A phenylalanine on one helix, flanked by leucines and close to an acidic loop, marked this site on an HPt domain-containing protein from Mongoliitalea. The binder was a nanobody. All structures and binding effects described here were predicted, and none was measured.

Target sequence: MPINLNIIDVLAEGDIEFKNELVTALYNSLNEFKERYILGAREHDMAAIQEIRHKVKPSLSLFEMHELTRIVYEGKAILEENGFSPEFRDHLILFRQQVDQAIAYIKPLVEA

Starting nanobody: EVQLVESGGGLVQAGGSLRLSCVASGIDIGKSLIAWYRQPPGNERDWVATIHRGKSEYADSVKGRFTVSRDNAKNTLYLQMNSLEPEDTATYYCWDFFGLIWGQGTLVTVSS

The predicted pose of the binder on its target:
């Protein structure tokens, strides 16, 4: 599973309004992550990618998003070693697939 | 504008205690999900503890030694650190899930 949704239920403790706020915030964070990461890559802006990675990494950890976390760390290593290379371009395809999968997984809960 | 300001770090001997504070502005800490992270020298930031609505979670490495709490009237989050070990040496940060905002950090050095 791309996101451990049980953690959201544990944190909400039956408070439906707070659960909706958590879900909406995570959804918005993932969309911001996708948008700023891809923009940074398009503009060859390493600092922008580092900044958005830094901002969202705690959310990936908190909600046990292991596959996206792994891909993000692999992308960091590729970027630091090879820059905006063909290897980094391949990473972006995988990153987009994984972040889109996570967004799709949580989106139905935002609309509830 | 959301800001988080950590304080209370310092030099302490192994076995000692410190209490860190994180003062928030621009958000209501009682309606937010805020976490403590730490960055050991030369390493990545690691999750330490999270508090929401009186419920707290801890990384295994600090369970039983660290306690997170908050004072909503002062809009402040606390981290009580007991039985400190040299491995607890790090810069400690607050992070706000909803705003994706880091504090500037407070340095804790634990000497043997």
């Amino acid at each position: 599973m791309p996101i451990n949704l049980n953690i959201i239920d544990v944190l909400a403790e039956g408070d439906i309004e707070f659960k909706n706020e958590l879900v909406t915030a995570l959804y918005n964070s993932l969309n911001e992550f996708k948008e700023r990461y891809i923009l940074g890559a398009r503009e060859h802006d390493m600092a922008a990618i580092q900044e958005i990675r830094h901002k969202v990494k705690p959310s990936l950890s908190l909600f046990e998003m292991h596959e996206l976390t792994r891909i993000v760390y692999e992308g960091k290593a590729i970027l630091e070693e090879n820059g905006f290379s063909p290897e980094f371009r391949d990473h972006l395809i995988l990153f987009r697939q994984q972040v889109d999968q996570a967004i799709a997984y949580i989106k139905p809960l935002v609309e509830a | 504008e959301v800001q988080l300001v950590e304080s209370g770090g310092g030099l302490v001997q192994a076995g000692g205690s410190l209490r860190l504070s994180c003062v928030a502005s621009g958000i209501d800490i009682g309606k937010s999900l805020i976490a403590w992270y730490r960055q050991p020298p030369g390493n990545e930031r690691d999750w330490v503890a999270t508090i929401h609505r009186g419920k707290s979670e801890y990384a295994d490495s600090v369970k039983g030694r660290f306690t997170v709490s908050r004072d909503n009237a002062k809009n402040t989050l606390y981290l009580q650190m007991n039985s400190l070990e040299p491995e607890d040496t790090a810069t400690y940060y607050c992070w706000d899930f909803f705003g994706l905002i880091w504090g500037q950090g407070t340095l804790v050095t634990v000497s043997s």

Numbering runs sequentially along each chain, without an antibody scheme. Target residues are written by letter and number (F18), and binder residues by position. Each mutant was built on, and compared with, the working design, the best obtained up to that point.

The first mutant combined L to Y at position 33, K to Q at 55, F to E at 97 and L to F at 100. The original residues touched L11, E13, a largely hydrophobic patch (L22, A25, L26, S59, F63) and S29, respectively. Predicted binding deteriorated sharply. No reliable complex emerged; burying a carboxylate in that patch was one plausible cause.

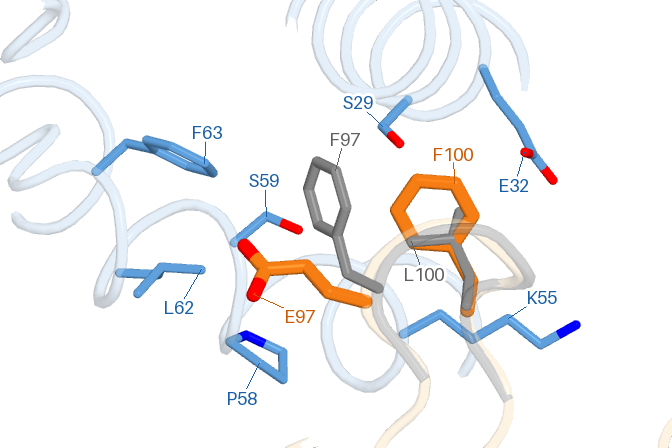
F to E at 97 and L to F at 100, overlaid on the earlier complex near S29, S59 and F63, with old side chains gray, new ones orange and target residues blue. Here and below, any dashes link polar atoms that lie close in one sampled model; the text goes by what most predictions agree on, which may be fewer bonds.

R to F at position 53, in CDR2, replaced an arginine that paired with D15 and lay against F18. In the modelled complex, this was affinity-neutral. The phenylalanine retained only the F18 contact, which perhaps offset the lost salt bridge.

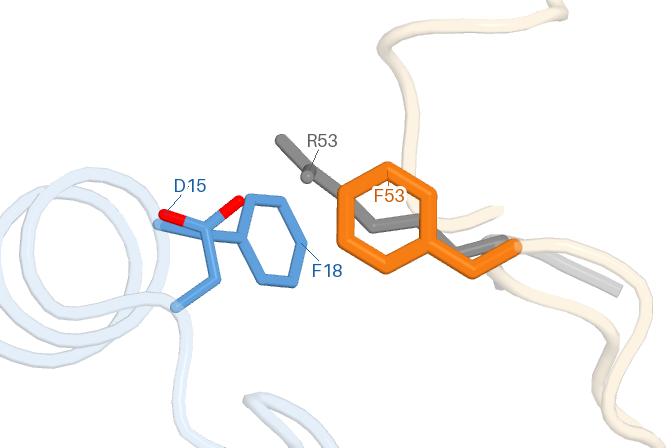
R to F at 53, with D15 and F18.

Next came L to M at position 33, W to R at 95 and F to L at 98. Position 33 had touched L11; 95, P58, S59 and the K55 backbone; and 98, F18, E21, L22 and A25. Together they greatly reduced predicted binding. No dependable complex was found, possibly because two aromatic CDR3 contacts were disturbed at once.

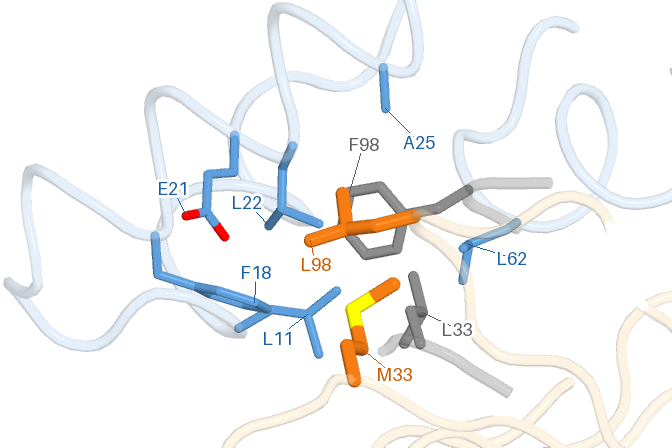
F to L at 98 and L to M at 33, near L11, F18 and L22.

S to T at position 56 altered a CDR2 residue without stable target contact. Predicted affinity rose above that of the working design, and the mutation was retained. Threonine made no stable contact either, leaving the gain unexplained.

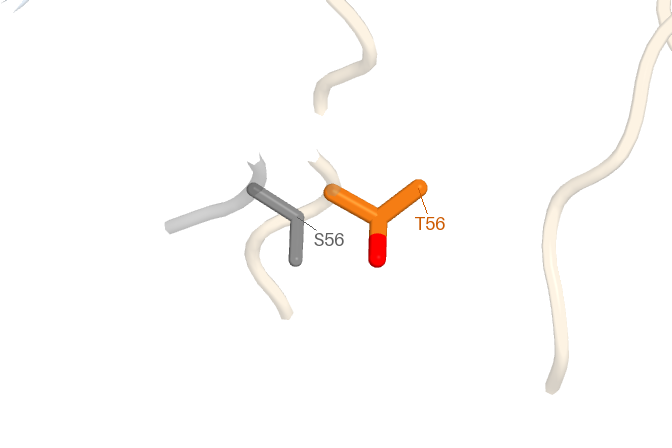
S to T at 56, with no target residue near enough to draw.

Another mutant carried R to K at position 53, K to G at 55, F to L at 98 and L to R at 100. These sites had engaged D15 and F18, E13, the helix around L22, and S29, respectively. Following these mutations, the nanobody was predicted to bind much more weakly. The complex was unresolved, although an arginine near the target's K55 could have been repelled.

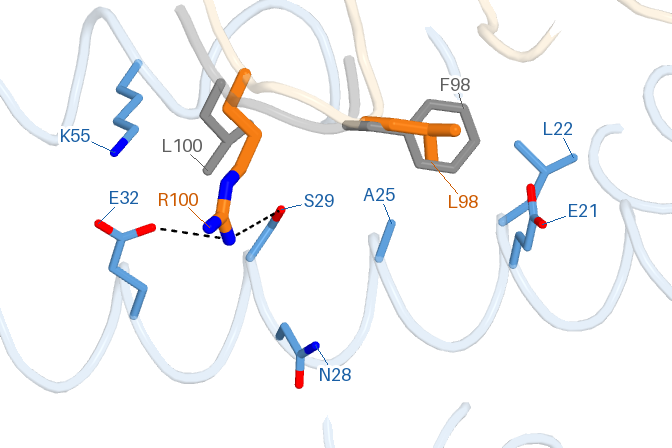
L to R at 100 and F to L at 98, near L22, S29 and K55.

L to E at position 100 replaced the CDR3 leucine resting on S29. Relative to the working design, predicted binding deteriorated. Glutamate hydrogen-bonded to S29 and formed a salt bridge with K55, but approached the like-charged E32. That repulsion, with contacts lost from position 45 to H54 and from 97 to S59, may have outweighed the gains.

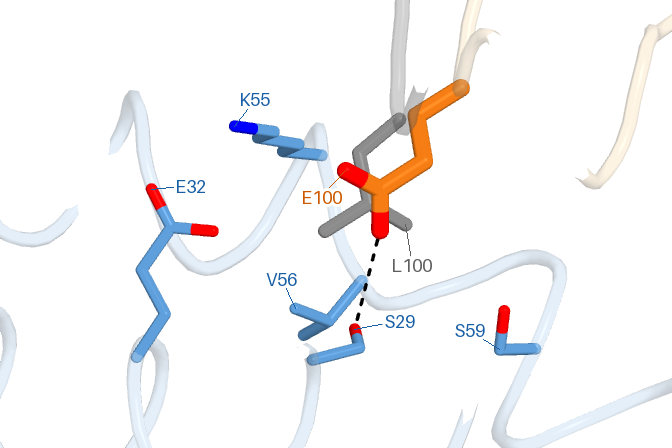
L to E at 100, with S29, E32 and K55.

R to F at position 53 was repeated, now with threonine at 56, again replacing the partner of D15 and F18. The mutation was affinity-reducing in the model. Only the F18 contact remained, as before, suggesting that the salt bridge's value depended on the surrounding loop.

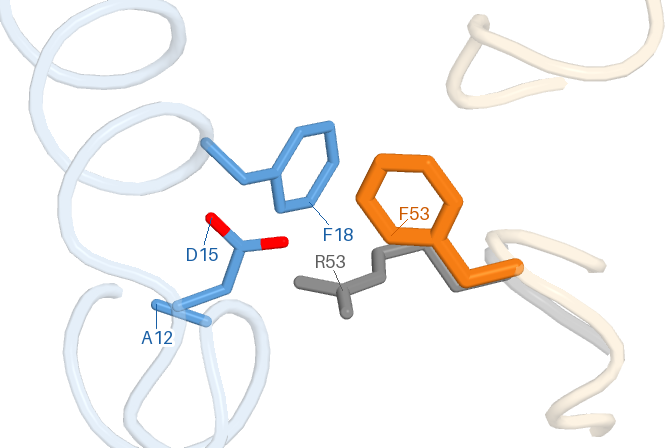
R to F at 53, with A12, D15 and F18.

K to R at position 31, H to S at 52, K to Y at 55 and F to N at 97 were introduced together. The old residues had grazed F18, touched L11, paired with E13 and filled the L22/F63 patch, respectively. Their replacement cut predicted binding severely. No credible arrangement was obtained; a small, polar asparagine was probably a poor match for that patch.

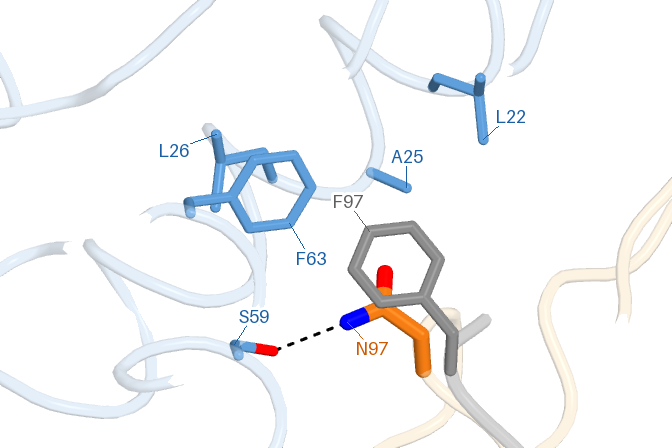
F to N at 97, with L22, A25 and F63.

L to N at position 33, R to Q at 53 and L to I at 100 replaced residues contacting L11 and L62, D15 and F18, and S29. Predicted affinity sank far below that of the working design. The complex could not be placed reliably, perhaps because both a hydrophobic contact and a charge pair were removed.

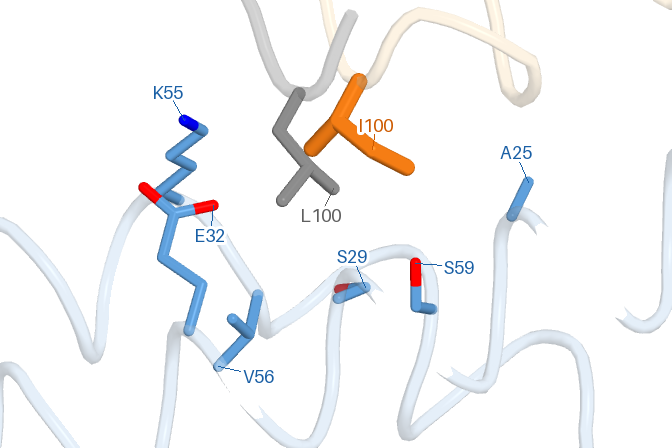
L to I at 100, near S29, E32 and K55.

The following mutant combined H to R at position 52, K to G at 55, E to W at 57 and L to E at 100. Position 52 had touched L11, 55 had paired with E13, 57 had no stable partner, and 100 lay on S29. The nanobody was then predicted to bind more strongly, and all four were kept. Arginine formed salt bridges with E13 and D15, lay against F18 and hydrogen-bonded to the L11 backbone. The glycine backbone bonded to E13, tryptophan covered V10, L11 and E13, and glutamate again engaged S29 and K55. Since that glutamate was unfavorable alone, the CDR2 mutations probably supplied the gain.

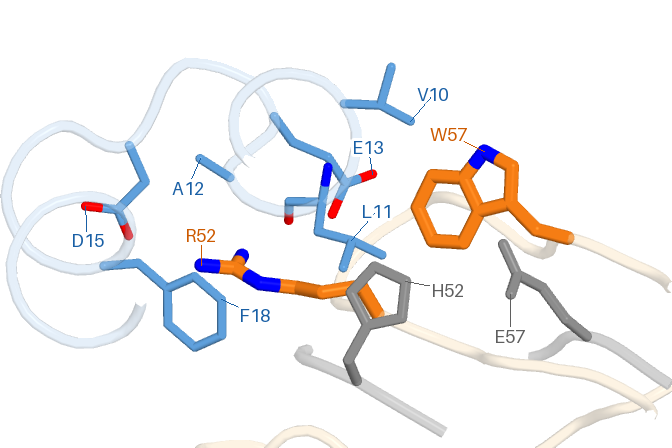
H to R at 52 and E to W at 57, with V10, L11, E13 and D15.

T to K at position 50, R to I at 52, G to A at 55 and F to W at 97 came next. Position 50 had brushed L11 and L62, 52 and 55 had held the acidic loop, and 97 had occupied the L22/F63 patch. Computed binding deteriorated greatly. No convincing complex formed; lost charge pairing or crowding by tryptophan could have contributed.

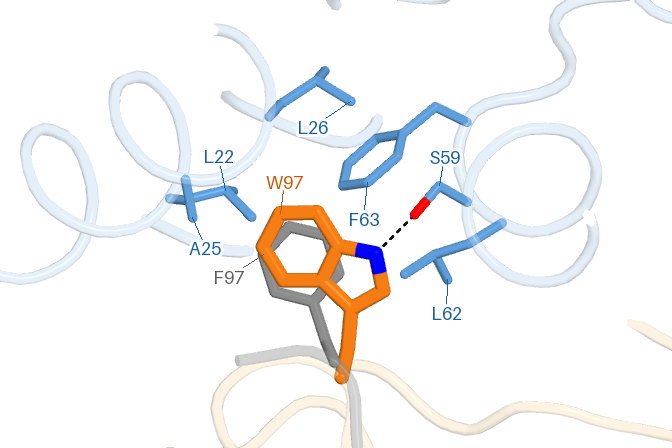
F to W at 97, with L22, L26 and F63.

R to F at position 52, W to K at 57 and E to G at 100 replaced the partners of E13 and D15, of V10 and L11, and of S29 and K55. This combination was predicted to be affinity-reducing. Phenylalanine settled on V10 and L11, lysine only skimmed I7 and E64, and glycine scarcely reached K55. Lost salt bridges and backbone bonds to E13 were likely contributors.

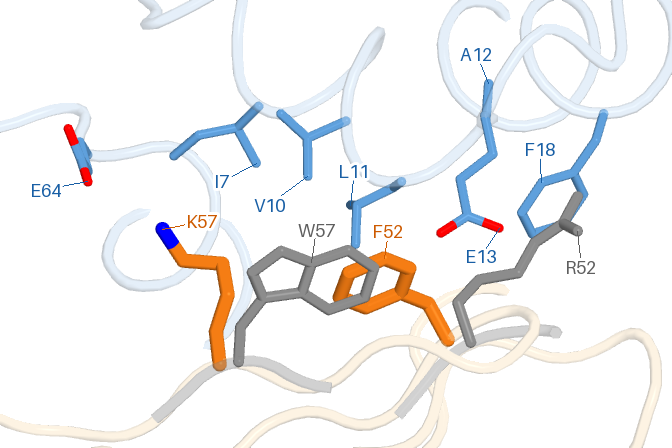
R to F at 52 and W to K at 57, near V10, L11, E13 and E64.

G to L at position 99 changed a CDR3 residue with no persistent target contact. It boosted predicted binding and was carried forward. Leucine also lacked a stable partner, so the contacts offered no explanation, though replacing glycine might have stiffened the loop.

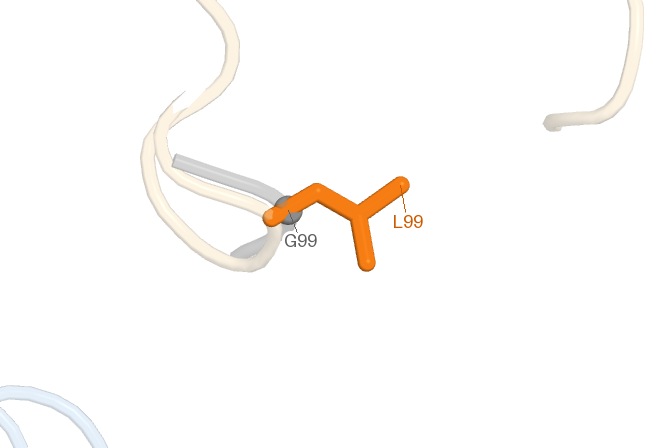
G to L at 99, with no target residue within drawing range.

L to R at position 33, R to K at 52, F to Y at 98 and E to L at 100 altered contacts with L11, the acidic loop and F18, the L22 helix, and S29 and K55, respectively. Expected affinity fell far below that of the working design. No trustworthy complex was obtained; a charge beside L11 was one possible liability.

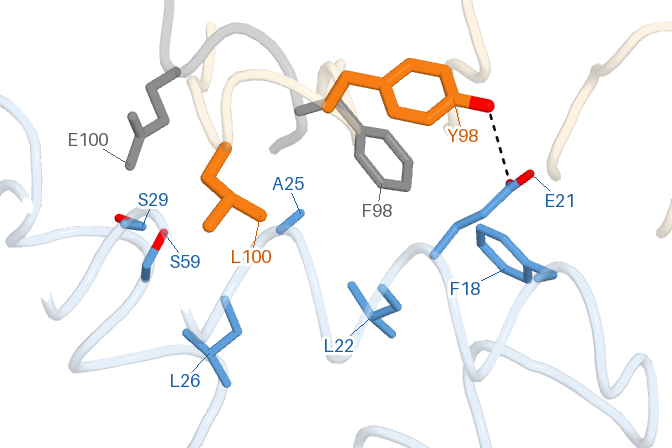
E to L at 100 and F to Y at 98, near F18, L22 and S29.

Three CDR1 mutations were combined: D to A at position 28, I to V at 29 and L to M at 33. Only position 33 had a steady contact, with L11. The mutant was predicted to bind much more weakly. Methionine additionally reached L22, but positions 52 and 53 lost contacts with E13, suggesting that CDR2 had been disturbed.

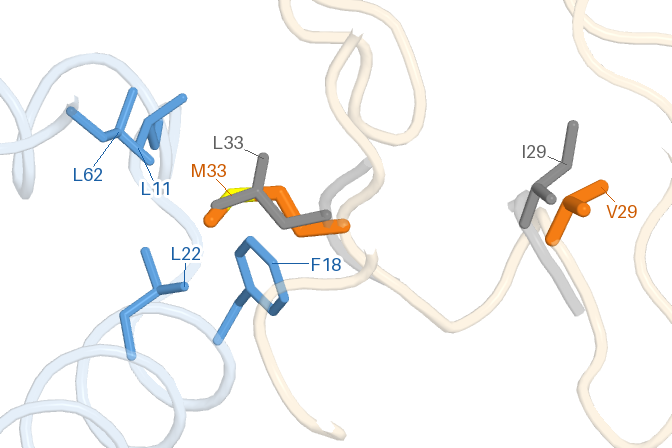
L to M at 33 and I to V at 29, with L11, F18 and L22.

L to F at position 33, R to L at 52, F to H at 97 and F to L at 98 replaced the partners of L11, the acidic loop, the L22/F63 patch and the F18 helix. Modelled binding deteriorated steeply. The nanobody shifted: position 33 moved onto L22, L62 and F63, while histidine left the patch for P58. Salt bridges from positions 44 and 52 disappeared, and the new contacts apparently could not compensate.

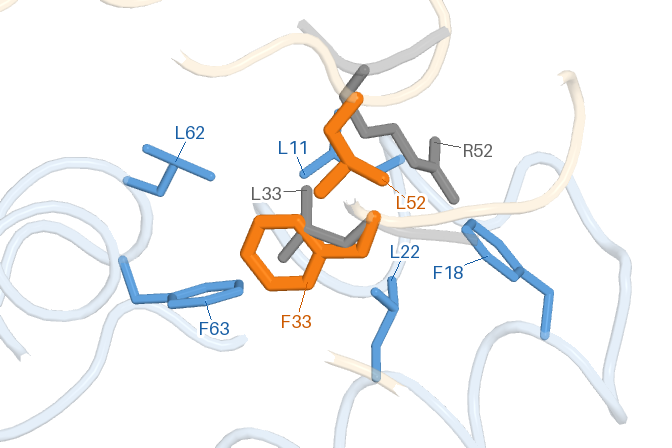
R to L at 52 and L to F at 33, with the old binder overlaid on the new complex near L11, L22 and F63.

L to M at position 33, the contact with L11, was then made alone. It was strongly affinity-reducing in the model. Methionine touched L11, F18 and L22, but positions 52 and 53 lost contacts with E13, and 95 with L62. The longer side chain may have displaced its neighbors.

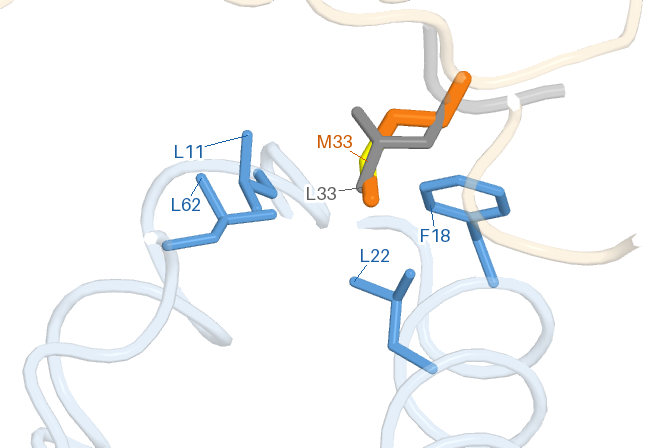
L to M at 33, with L11, F18, L22 and L62.

K to N at position 31, L to M at 33 and W to A at 57 replaced residues grazing F18, touching L11, and covering V10, L11 and E13. These mutations boosted predicted binding and were retained. Methionine reached L11, F18, L22 and L62, alanine touched L11, and asparagine had no steady partner. The framework tryptophan at 47 gained I7 and S61, although several E13 contacts were lost. Removing bulk at 57 may have let methionine fit, but that effect was not separated from the mutation at 31.

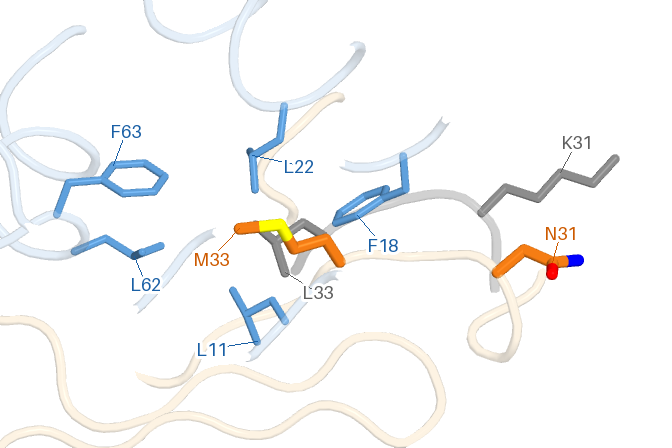
L to M at 33 and K to N at 31, with L11, F18, L22 and L62.

This mutant was the best overall, with a confidently modelled interface and predicted binding far above that of the starting nanobody.

Final sequence: EVQLVESGGGLVQAGGSLRLSCVASGIDIGNSMIAWYRQPPGNERDWVATIRRGGTAYADSVKGRFTVSRDNAKNTLYLQMNSLEPEDTATYYCWDFFLEIWGQGTLVTVSS

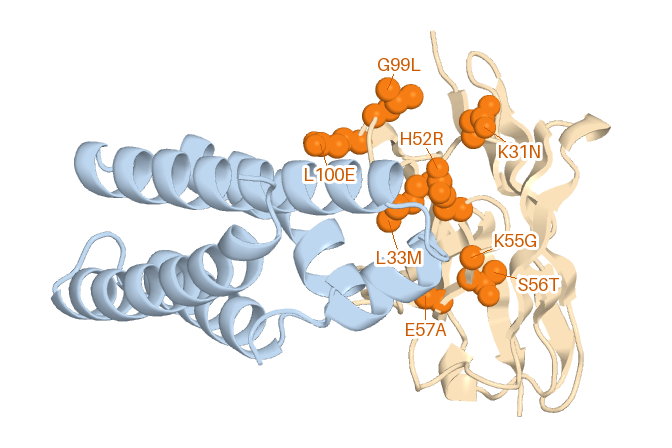
The final complex, with the target pale blue, the binder pale orange and side chains differing from the start as orange spheres.

Overall, the predictions favored a hydrophobic center bordered by charge pairs. Phenylalanines at positions 97 and 98 covered F18, L22, A25 and F63; every mutant altering either fared much worse, though neither was changed alone. Aromatic residues at 37, 95 and 102 surrounded P58, and tryptophan at 47 covered I7, S61 and L62. Position 33 appeared to need a nonpolar aliphatic side chain, with methionine favored only alongside asparagine at 31 and alanine at 57.

At the edges, the models favored arginines at 52 and 53 facing D15, glycine at 55 beside E13, and glutamate at 44 facing K57 and K76. Glutamate at 100 paired with K55 but was unfavorable alone. Threonine at 56 and leucine at 99 helped without stable contacts. The predictions argued against polar or charged residues in the hydrophobic center, removing the positive charges facing the acidic loop, and judging a mutation by its added contacts alone.